User: Which surface does this 92-residue minibinder cover on its target, an HxlR family DNA-binding transcriptional regulator from Micromonosporaceae?

Target: MTTTAPPPMPVPSPGELPGEFVYDAALPNCPARQLLDQIGTRWSNLMLIAMTDGPRRYTELLRFVPGASRKMVTQTLRMLERNGMVERTITPTVPVRVDYALTGLGRSLLPLVWAVKVWAESHMDTVASAREDYDARETPPVSELNRRG

Starting binder: SDDDDLDEEELKLMIYNAQEELDDEVEDGDLELTEDAFKDLKKAARKYIKKSGGKNKKFIKFIYDNVKYNAKKVKGTLKDEMEDFAKEIKQQ

Backbone model:
């Protein structure tokens, strides 16, 4: 740690906070980091969004994300269930129904997921322009290559 | 990799989901989508029976009952295929 510049606003060091159950996803072994890895995926977010207005059948969820494989959707829903975000109800009749719904915990996450979605949709033109500028620097013009070589 | 990495419980979930999809596609009457859903169900069911060693008789009967139900609602070659698969399941 250097002392040559004023420190930013104080931030607690890892392990500085009291209590036996202090979680800090910046620490490599924290379970909260594993949770962030699992719920930070496109498929997790889209499944949660799909259940915003109430329970959904498996087939409705599958149709909500065309292009996702059946394996991917099933595995994502199982992961969300394992983390307490989603409830699964199987009605083993003939024909069968498989229903998924957000738990209270899953619903508490929804506003954050929606905020990220809206942010991405609202700023896509800016992001696209930045991508174009970056890509132009990574593929130099032929005239520049000839000047150097 | 392929579906060989799935444990028994994940295969059961895939079967439940495939059966719901099959039921919907049979109801909608789209032959191509119905054939695709049935192919996926057969694949998952065969893997489950192999991995479980055929031990969960109640669940295997549940698969059989759903296939027979859908076979009554379809016609032609697809009906024959569903009846054949139901026989395959019953025999283990």
């Amino acid at each position: 740690m250097t002392t040559t510049a004023p420190p930013p606003m104080p931030v607690p060091s890892p392990g500085e906070l009291p209590g036996e159950f202090v979680y800090d996803a910046a620490l490599p072994n924290c379970p909260a980091r594993q949770l962030l890895d699992q719920i930070g995926t496109r498929w997790s977010n889209l499944m949660l969004i799909a259940m915003t207005d109430g329970p959904r059948r498996y087939t409705e969820l599958l149709r909500f994300v065309p292009g996702a494989s059946r394996k991917m959707v099933t595995q994502t829903l199982r992961m969300l269930e394992r983390n307490g975000m989603v409830e699964r109800t199987i009605t083993p009749t003939v024909p069968v129904r498989v229903d998924y719904a957000l738990t209270g915990l899953g619903r508490s996450l929804l506003p954050l997921v929606w905020a990220v979605k809206v942010w991405a949709e609202s700023h896509m033109d800016t992001v696209a322009s930045a991508r174009e500028d970056y890509d132009a620097r990574e593929t130099p013009p032929v005239s520049e290559l000839n000047r150097r070589g | 990799s392929d579906d060989d990495d799935l444990d028994e419980e994940e295969l059961k979930l895939m079967i439940y989901n495939a059966q719901e999809e099959l039921d919907d596609e049979v109801e909608d009457g789209d032959l191509e989508l119905t054939e695709d859903a049935f192919k996926d169900l057969k694949k998952a069911a065969r893997k489950y029976i192999k991995k479980s060693g055929g031990k969960n008789k109640k669940f295997i009967k549940f698969i059989y009952d759903n296939v027979k139900y859908n076979a009554k609602k379809v016609k032609g070659t697809l009906k024959d295929e569903m009846e054949d698969f139901a026989k395959e399941i019953k025999q283990q």

Model: It covers an arginine-rich helical face, including target R57, R63, R70 and R78, and the neighboring strands and loop from R88 to Y100. Binder helix 1 runs across this surface, with helices 2 and 3 at its edges. Every structure and effect described here is computed, not measured.

User: Binder S1 grazes target K71, and D40 forms a salt bridge with target R70. Is S1D/D40Y worth synthesizing for tighter binding?

Model: No, predicted binding is far worse, with no reliable placement on the target. Losing the salt bridge may matter, but the two mutations cannot be separated.

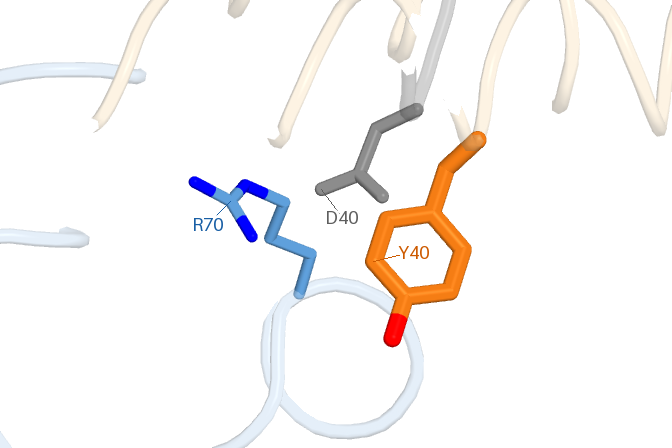
D40Y beside target R70, overlaid on the parent pose, with the old side chain gray, the new one orange and target residues blue. The close-ups each come from a single predicted structure, whose polar contacts are dashed; the description keeps to bonds found in a majority of the models.

User: Binder E10 hydrogen-bonds to target Q75 and pairs with R78, while Y16 rests on target I90. True or false: E10Q/Y16R boosts affinity.

Model: False; predicted affinity falls sharply, and no dependable pose emerges. Removing an acid and adding an arginine probably both sit poorly against this positive surface.

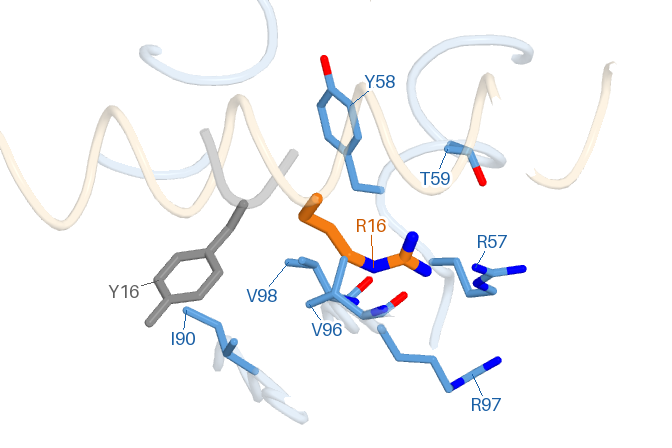
Y16R overlaid on the parent pose, near target R57, I90 and V98.

User: Binder D23 touches target P95 and hydrogen-bonds to the V96 backbone. I need something at least as good as the parent sequence. Does D23R clear that bar?

Model: No, it is predicted to fall short, and its placement is uncertain. A long, positive side chain may fit badly so near target R57.

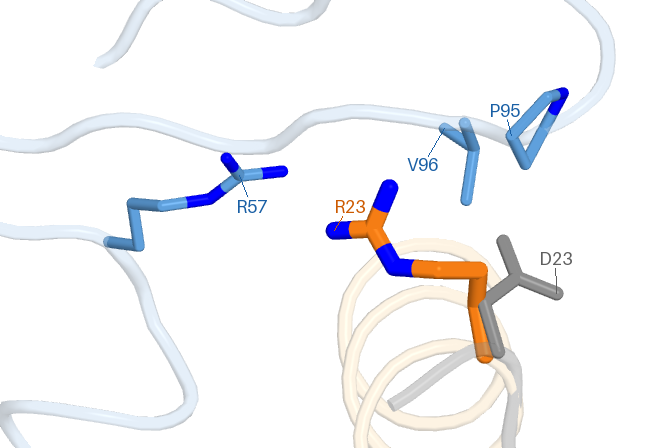
D23R with target R57, P95 and V96.

User: Binder F62, in helix 3, lies against target P92 and V96. Is F62L worth making?

Model: Probably not; predicted binding looks unchanged. Leucine keeps only the P92 contact, suggesting the ring is dispensable. The parent sequence stays.

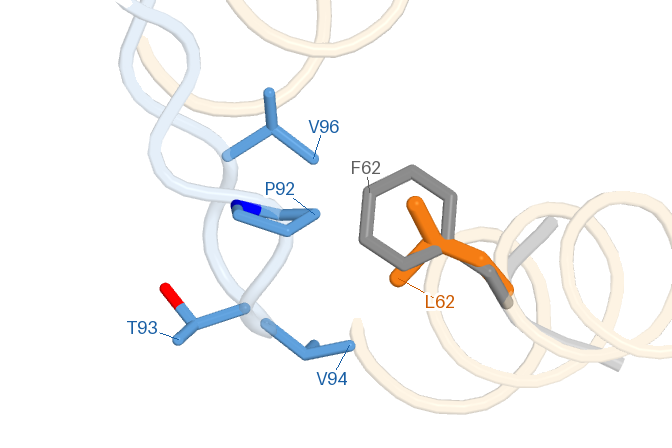
F62L beside the target loop containing P92 and V96.

User: Binder L13 leans on target R78 and R88, and Y69 on target V94 and P95. True or false: L13N/Y69V raises affinity.

Model: False; modelled affinity drops, without a trustworthy pose. Either mutation could cost nonpolar contact, one by adding polarity and the other by shortening the side chain.

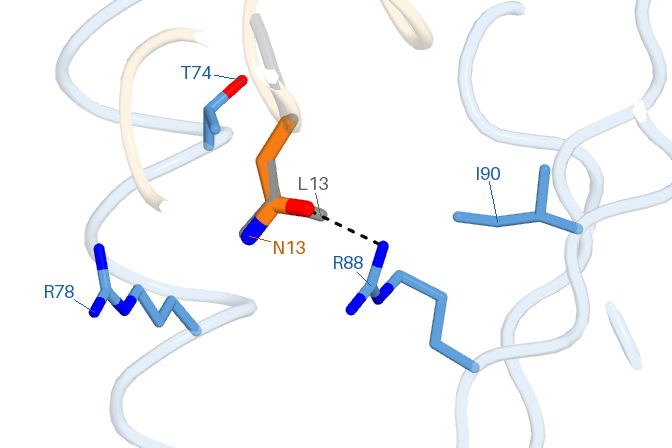
L13N among target T74, R78, R88 and I90.

User: Does E10L, at the binder glutamate that engages target Q75 and R78, at least match the parent sequence?

Model: No, it falls far short in the prediction, which finds no convincing pose. Leucine can form neither the hydrogen bond nor the salt bridge, so the carboxylate seems important.

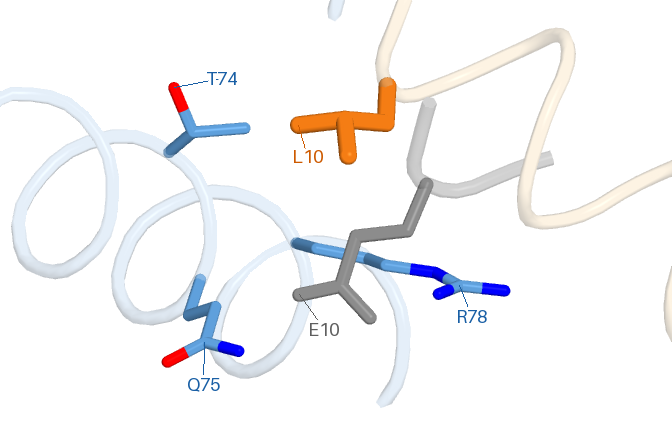
E10L overlaid on the parent pose, with target T74, Q75 and R78.

User: Binder E20 pairs with target R57 and hydrogen-bonds to the backbone of Y58, T59 and V98. Is E20M worth synthesizing?

Model: No, it is expected to bind far worse, and cannot be placed reliably. Methionine has similar reach but probably leaves those polar groups without a good partner.

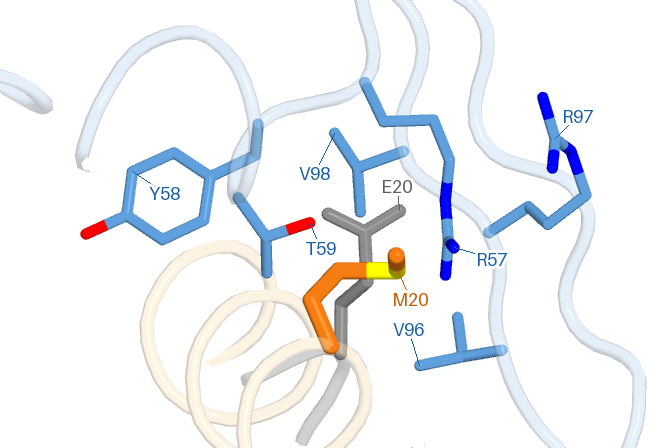
E20M overlaid on the parent pose, near target R57, Y58, T59 and V98.

User: Binder A37, in helix 2, has no consistent target contact, and F62 meets target P92 and V96. True or false: A37V/F62L boosts affinity.

Model: True, predicted affinity rises, and this mutant becomes the parent sequence. V37 brushes target R70, the new leucine touches both P92 and V96, and binder E21 gains contact with target L62. Since F62L alone is neutral, A37V or the combination probably accounts for the gain, though such light contacts hardly explain it.

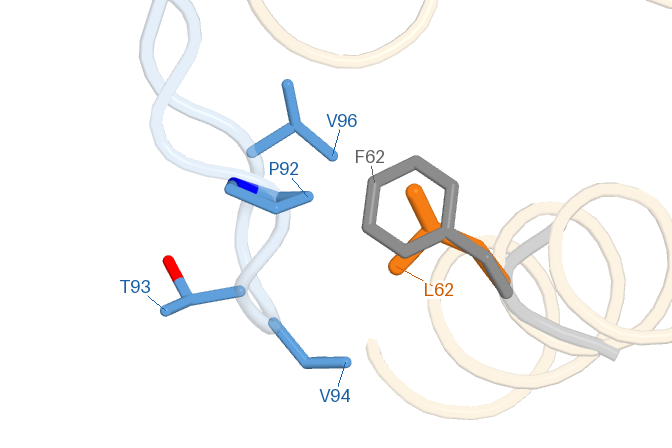
F62L with target P92, T93, V94 and V96.

User: Binder D23 now touches only target P95. Does D23S hold up against the parent sequence?

Model: Yes, it is predicted to surpass it, and is carried forward. Serine keeps the P95 contact, while binder E21 loses one with target T59. The contacts offer no clear explanation, but alongside D23R, this suggests a small side chain suits the spot.

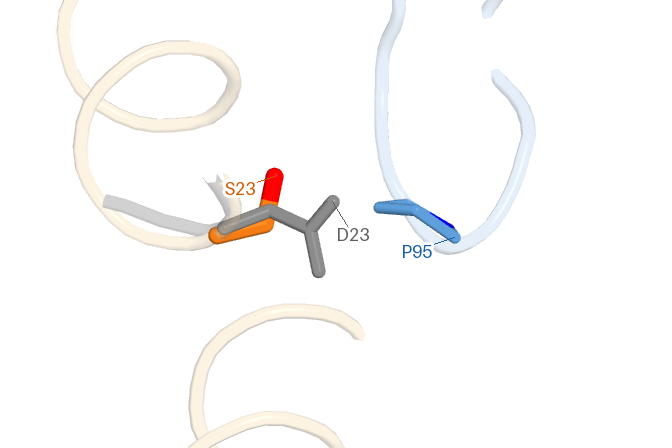
D23S beside target P95.

User: Binder L6, in the opening loop, skims target K71 and Q75, and L13 sits against target R78 and R88. Is L6Q/L13F worth making?

Model: No, computed binding is far weaker, with no settled pose. Phenylalanine may crowd the site, although L6Q could also be responsible.

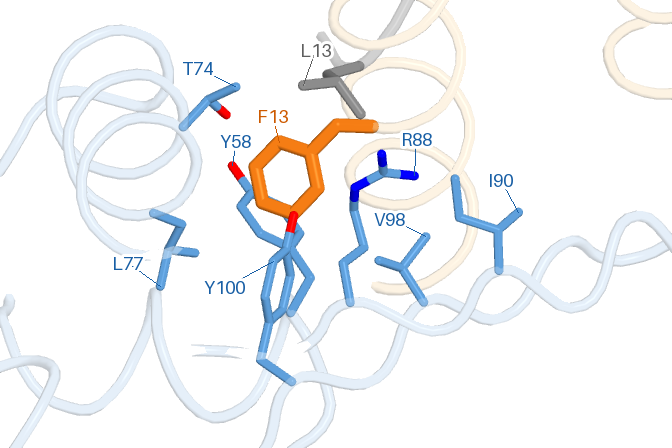
L13F overlaid on the parent pose, near target T74, L77, R88 and I90.

User: Binder L62 contacts target P92 and V96. Binder N66 touches target V94 and V96 and hydrogen-bonds to the T93 and V96 backbone. True or false: L62Y/N66W improves affinity.

Model: False; predicted affinity plunges. The pose shifts, neither new ring holds a target contact, and binder Y16 picks up target V96 and V98. Together the rings may be too bulky for this loop.

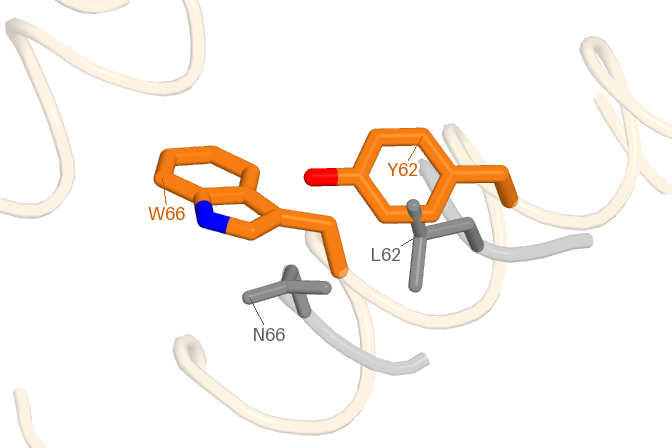
L62Y/N66W, with the old binder overlaid on the new pose and no target residue close enough to draw.

User: Binder E10 still engages target Q75 and R78, and M14 lies on target T74. Does E10P/M14L clear the bar?

Model: No, it is predicted to miss badly, with no credible pose. Proline removes the carboxylate and may distort helix 1, so the effect of M14L remains unknown.

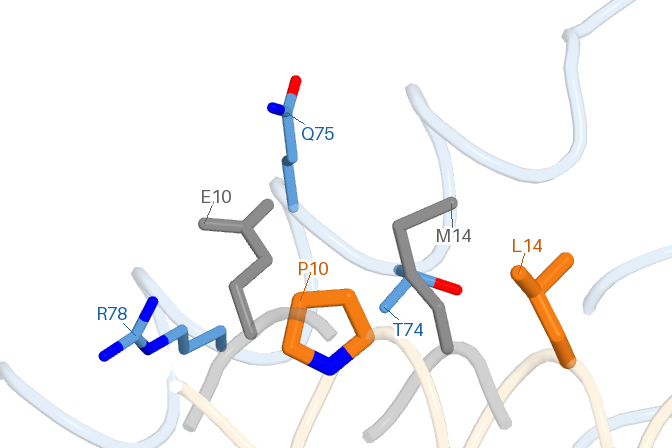
E10P/M14L overlaid on the parent pose, with target T74, Q75 and R78.

User: Binder N17 touches target Y58 and hydrogen-bonds to T74. Binder E21 touches target L62 and pairs with R70. Is N17T/E21K worth synthesizing?

Model: No, it is expected to bind worse. T17 meets target Y58 and V98 but lacks the hydrogen bond. K21 keeps both neighbors without the salt bridge, and binder D36 also loses its bridge to R70. Charge repulsion, the missing hydrogen bond or both could be responsible.

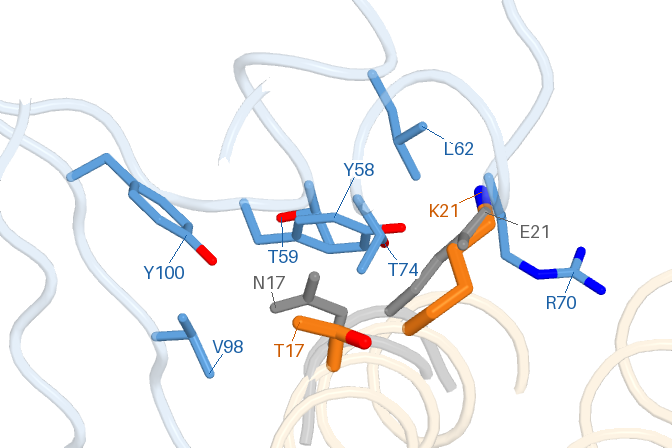
N17T/E21K with target Y58, L62, R70, T74 and V98.

User: Binder E20 pairs with target R57 and hydrogen-bonds to T59 and the V98 backbone, while E21 contacts target L62 and R70. True or false: E20D/E21N boosts affinity.

Model: True, modelled affinity goes up, making this the parent sequence. D20 keeps the salt bridge, adds a backbone hydrogen bond with R57 and bonds to the T59 and V98 backbone. N21 instead touches target Y58 and hydrogen-bonds to T59, and binder N17 gains a bond to target Y100. The shorter pair may let helix 1 seat more snugly, though neither mutation can be credited alone.

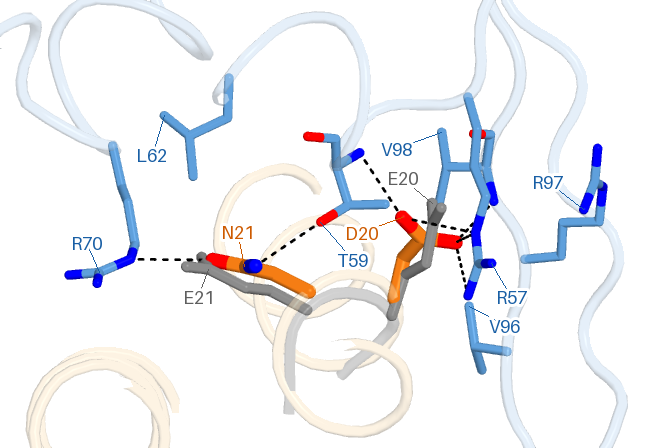
E20D/E21N with target R57, T59, L62, R70 and V98.

User: Binder Q19 rests against target V96, and K90, in helix 4, has no lasting target contact. Is Q19L/K90A at least as good?

Model: Yes, it roughly matches in the prediction, but is not carried forward. L19 keeps the V96 contact, A90 stays off the interface, and binder S23 gains a hydrogen bond to target R57. Both mutated positions appear tolerant.

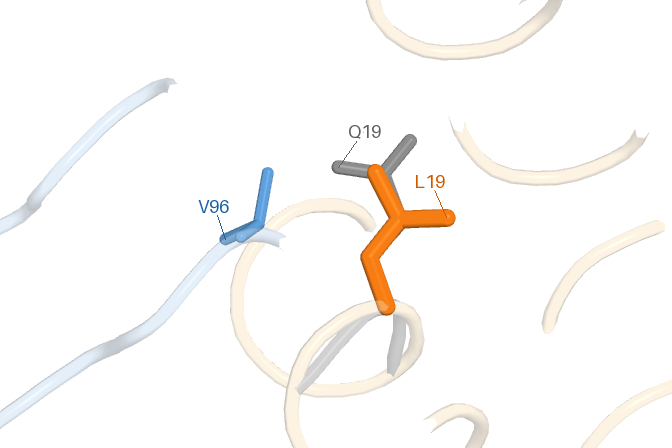
Q19L beside target V96.

User: Binder D3 grazes target K71, and N17 touches target Y58 while hydrogen-bonding to T74 and Y100. Is D3Y/N17L worth making?

Model: No, predicted binding is much worse. The binder adopts a different pose, with Y3 on target P92 and L17 on V96. Losing the asparagine's hydrogen bonds may unseat helix 1.

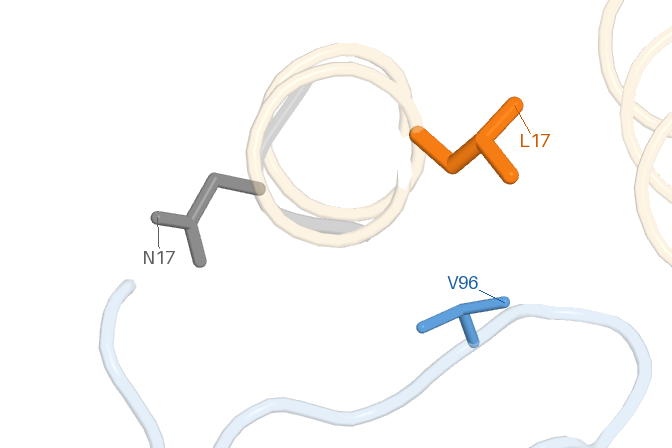
N17L in the double mutant, near target V96, with the old binder overlaid on the new pose.

User: True or false: N17L alone, replacing that same partner of target Y58, T74 and Y100, raises affinity.

Model: False; predicted affinity drops steeply. The pose shifts, L17 lands on target V96, and the links from binder D7 to target R78 and from E10 to Q75 disappear. N17L thus suffices for a large loss, probably because the asparagine's hydrogen bonds keep the helix in register.

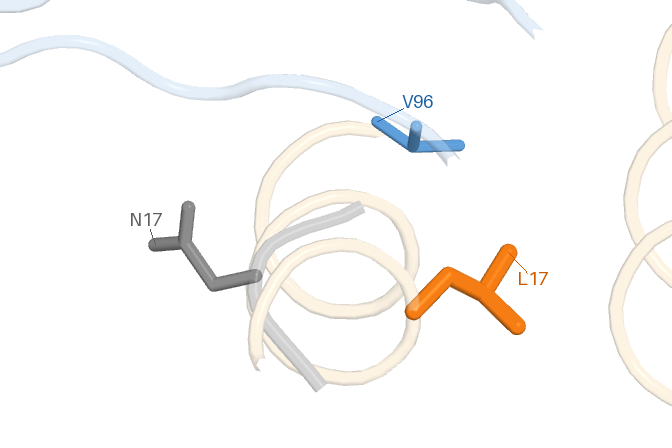
N17L near target V96, with the old binder overlaid on the new pose.

User: Which design comes out best, and what does this target want?

Model: The best carries E20D/E21N/D23S/A37V/F62L. It is predicted to bind far better than the start, with a confidently modelled interface.

Final binder: SDDDDLDEEELKLMIYNAQDNLSDEVEDGDLELTEDVFKDLKKAARKYIKKSGGKNKKFIKLIYDNVKYNAKKVKGTLKDEMEDFAKEIKQQ

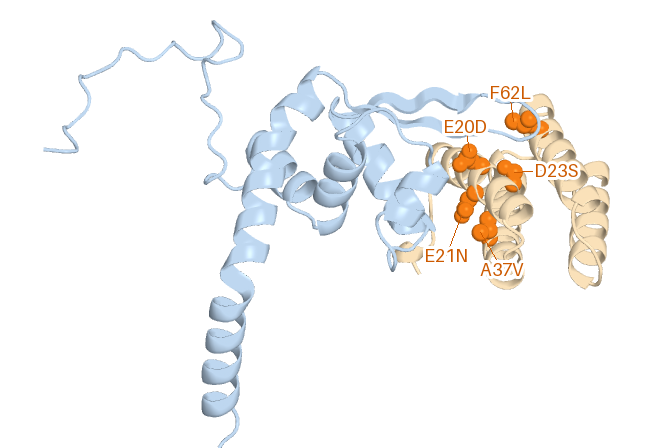
The final complex, with the target pale blue, the binder pale orange and side chains that differ from the start as orange spheres.

The predictions favor a helix 1 anchored by polar side chains: glutamate at binder position 10 for target Q75 and R78, asparagine at 17 for T74 and Y100, and an acid at 20 for R57 and the nearby backbone. Aspartate at 20 does best, paired with asparagine at 21, and small serine suits 23. Binder D7, D24, E25, D28, D36 and D40 add salt bridges to the target's arginines.

Nonpolar contacts come from binder L13, M14, Y16 and V37, while L62, N66 and Y69 hold the target loop from P92 to V96. Most of these are changed only in double mutants, so their individual needs are less certain.

The predictions argue against hydrophobic replacements at binder positions 10, 17 and 20, new positive charges facing the arginines, and paired bulky rings at 62 and 66.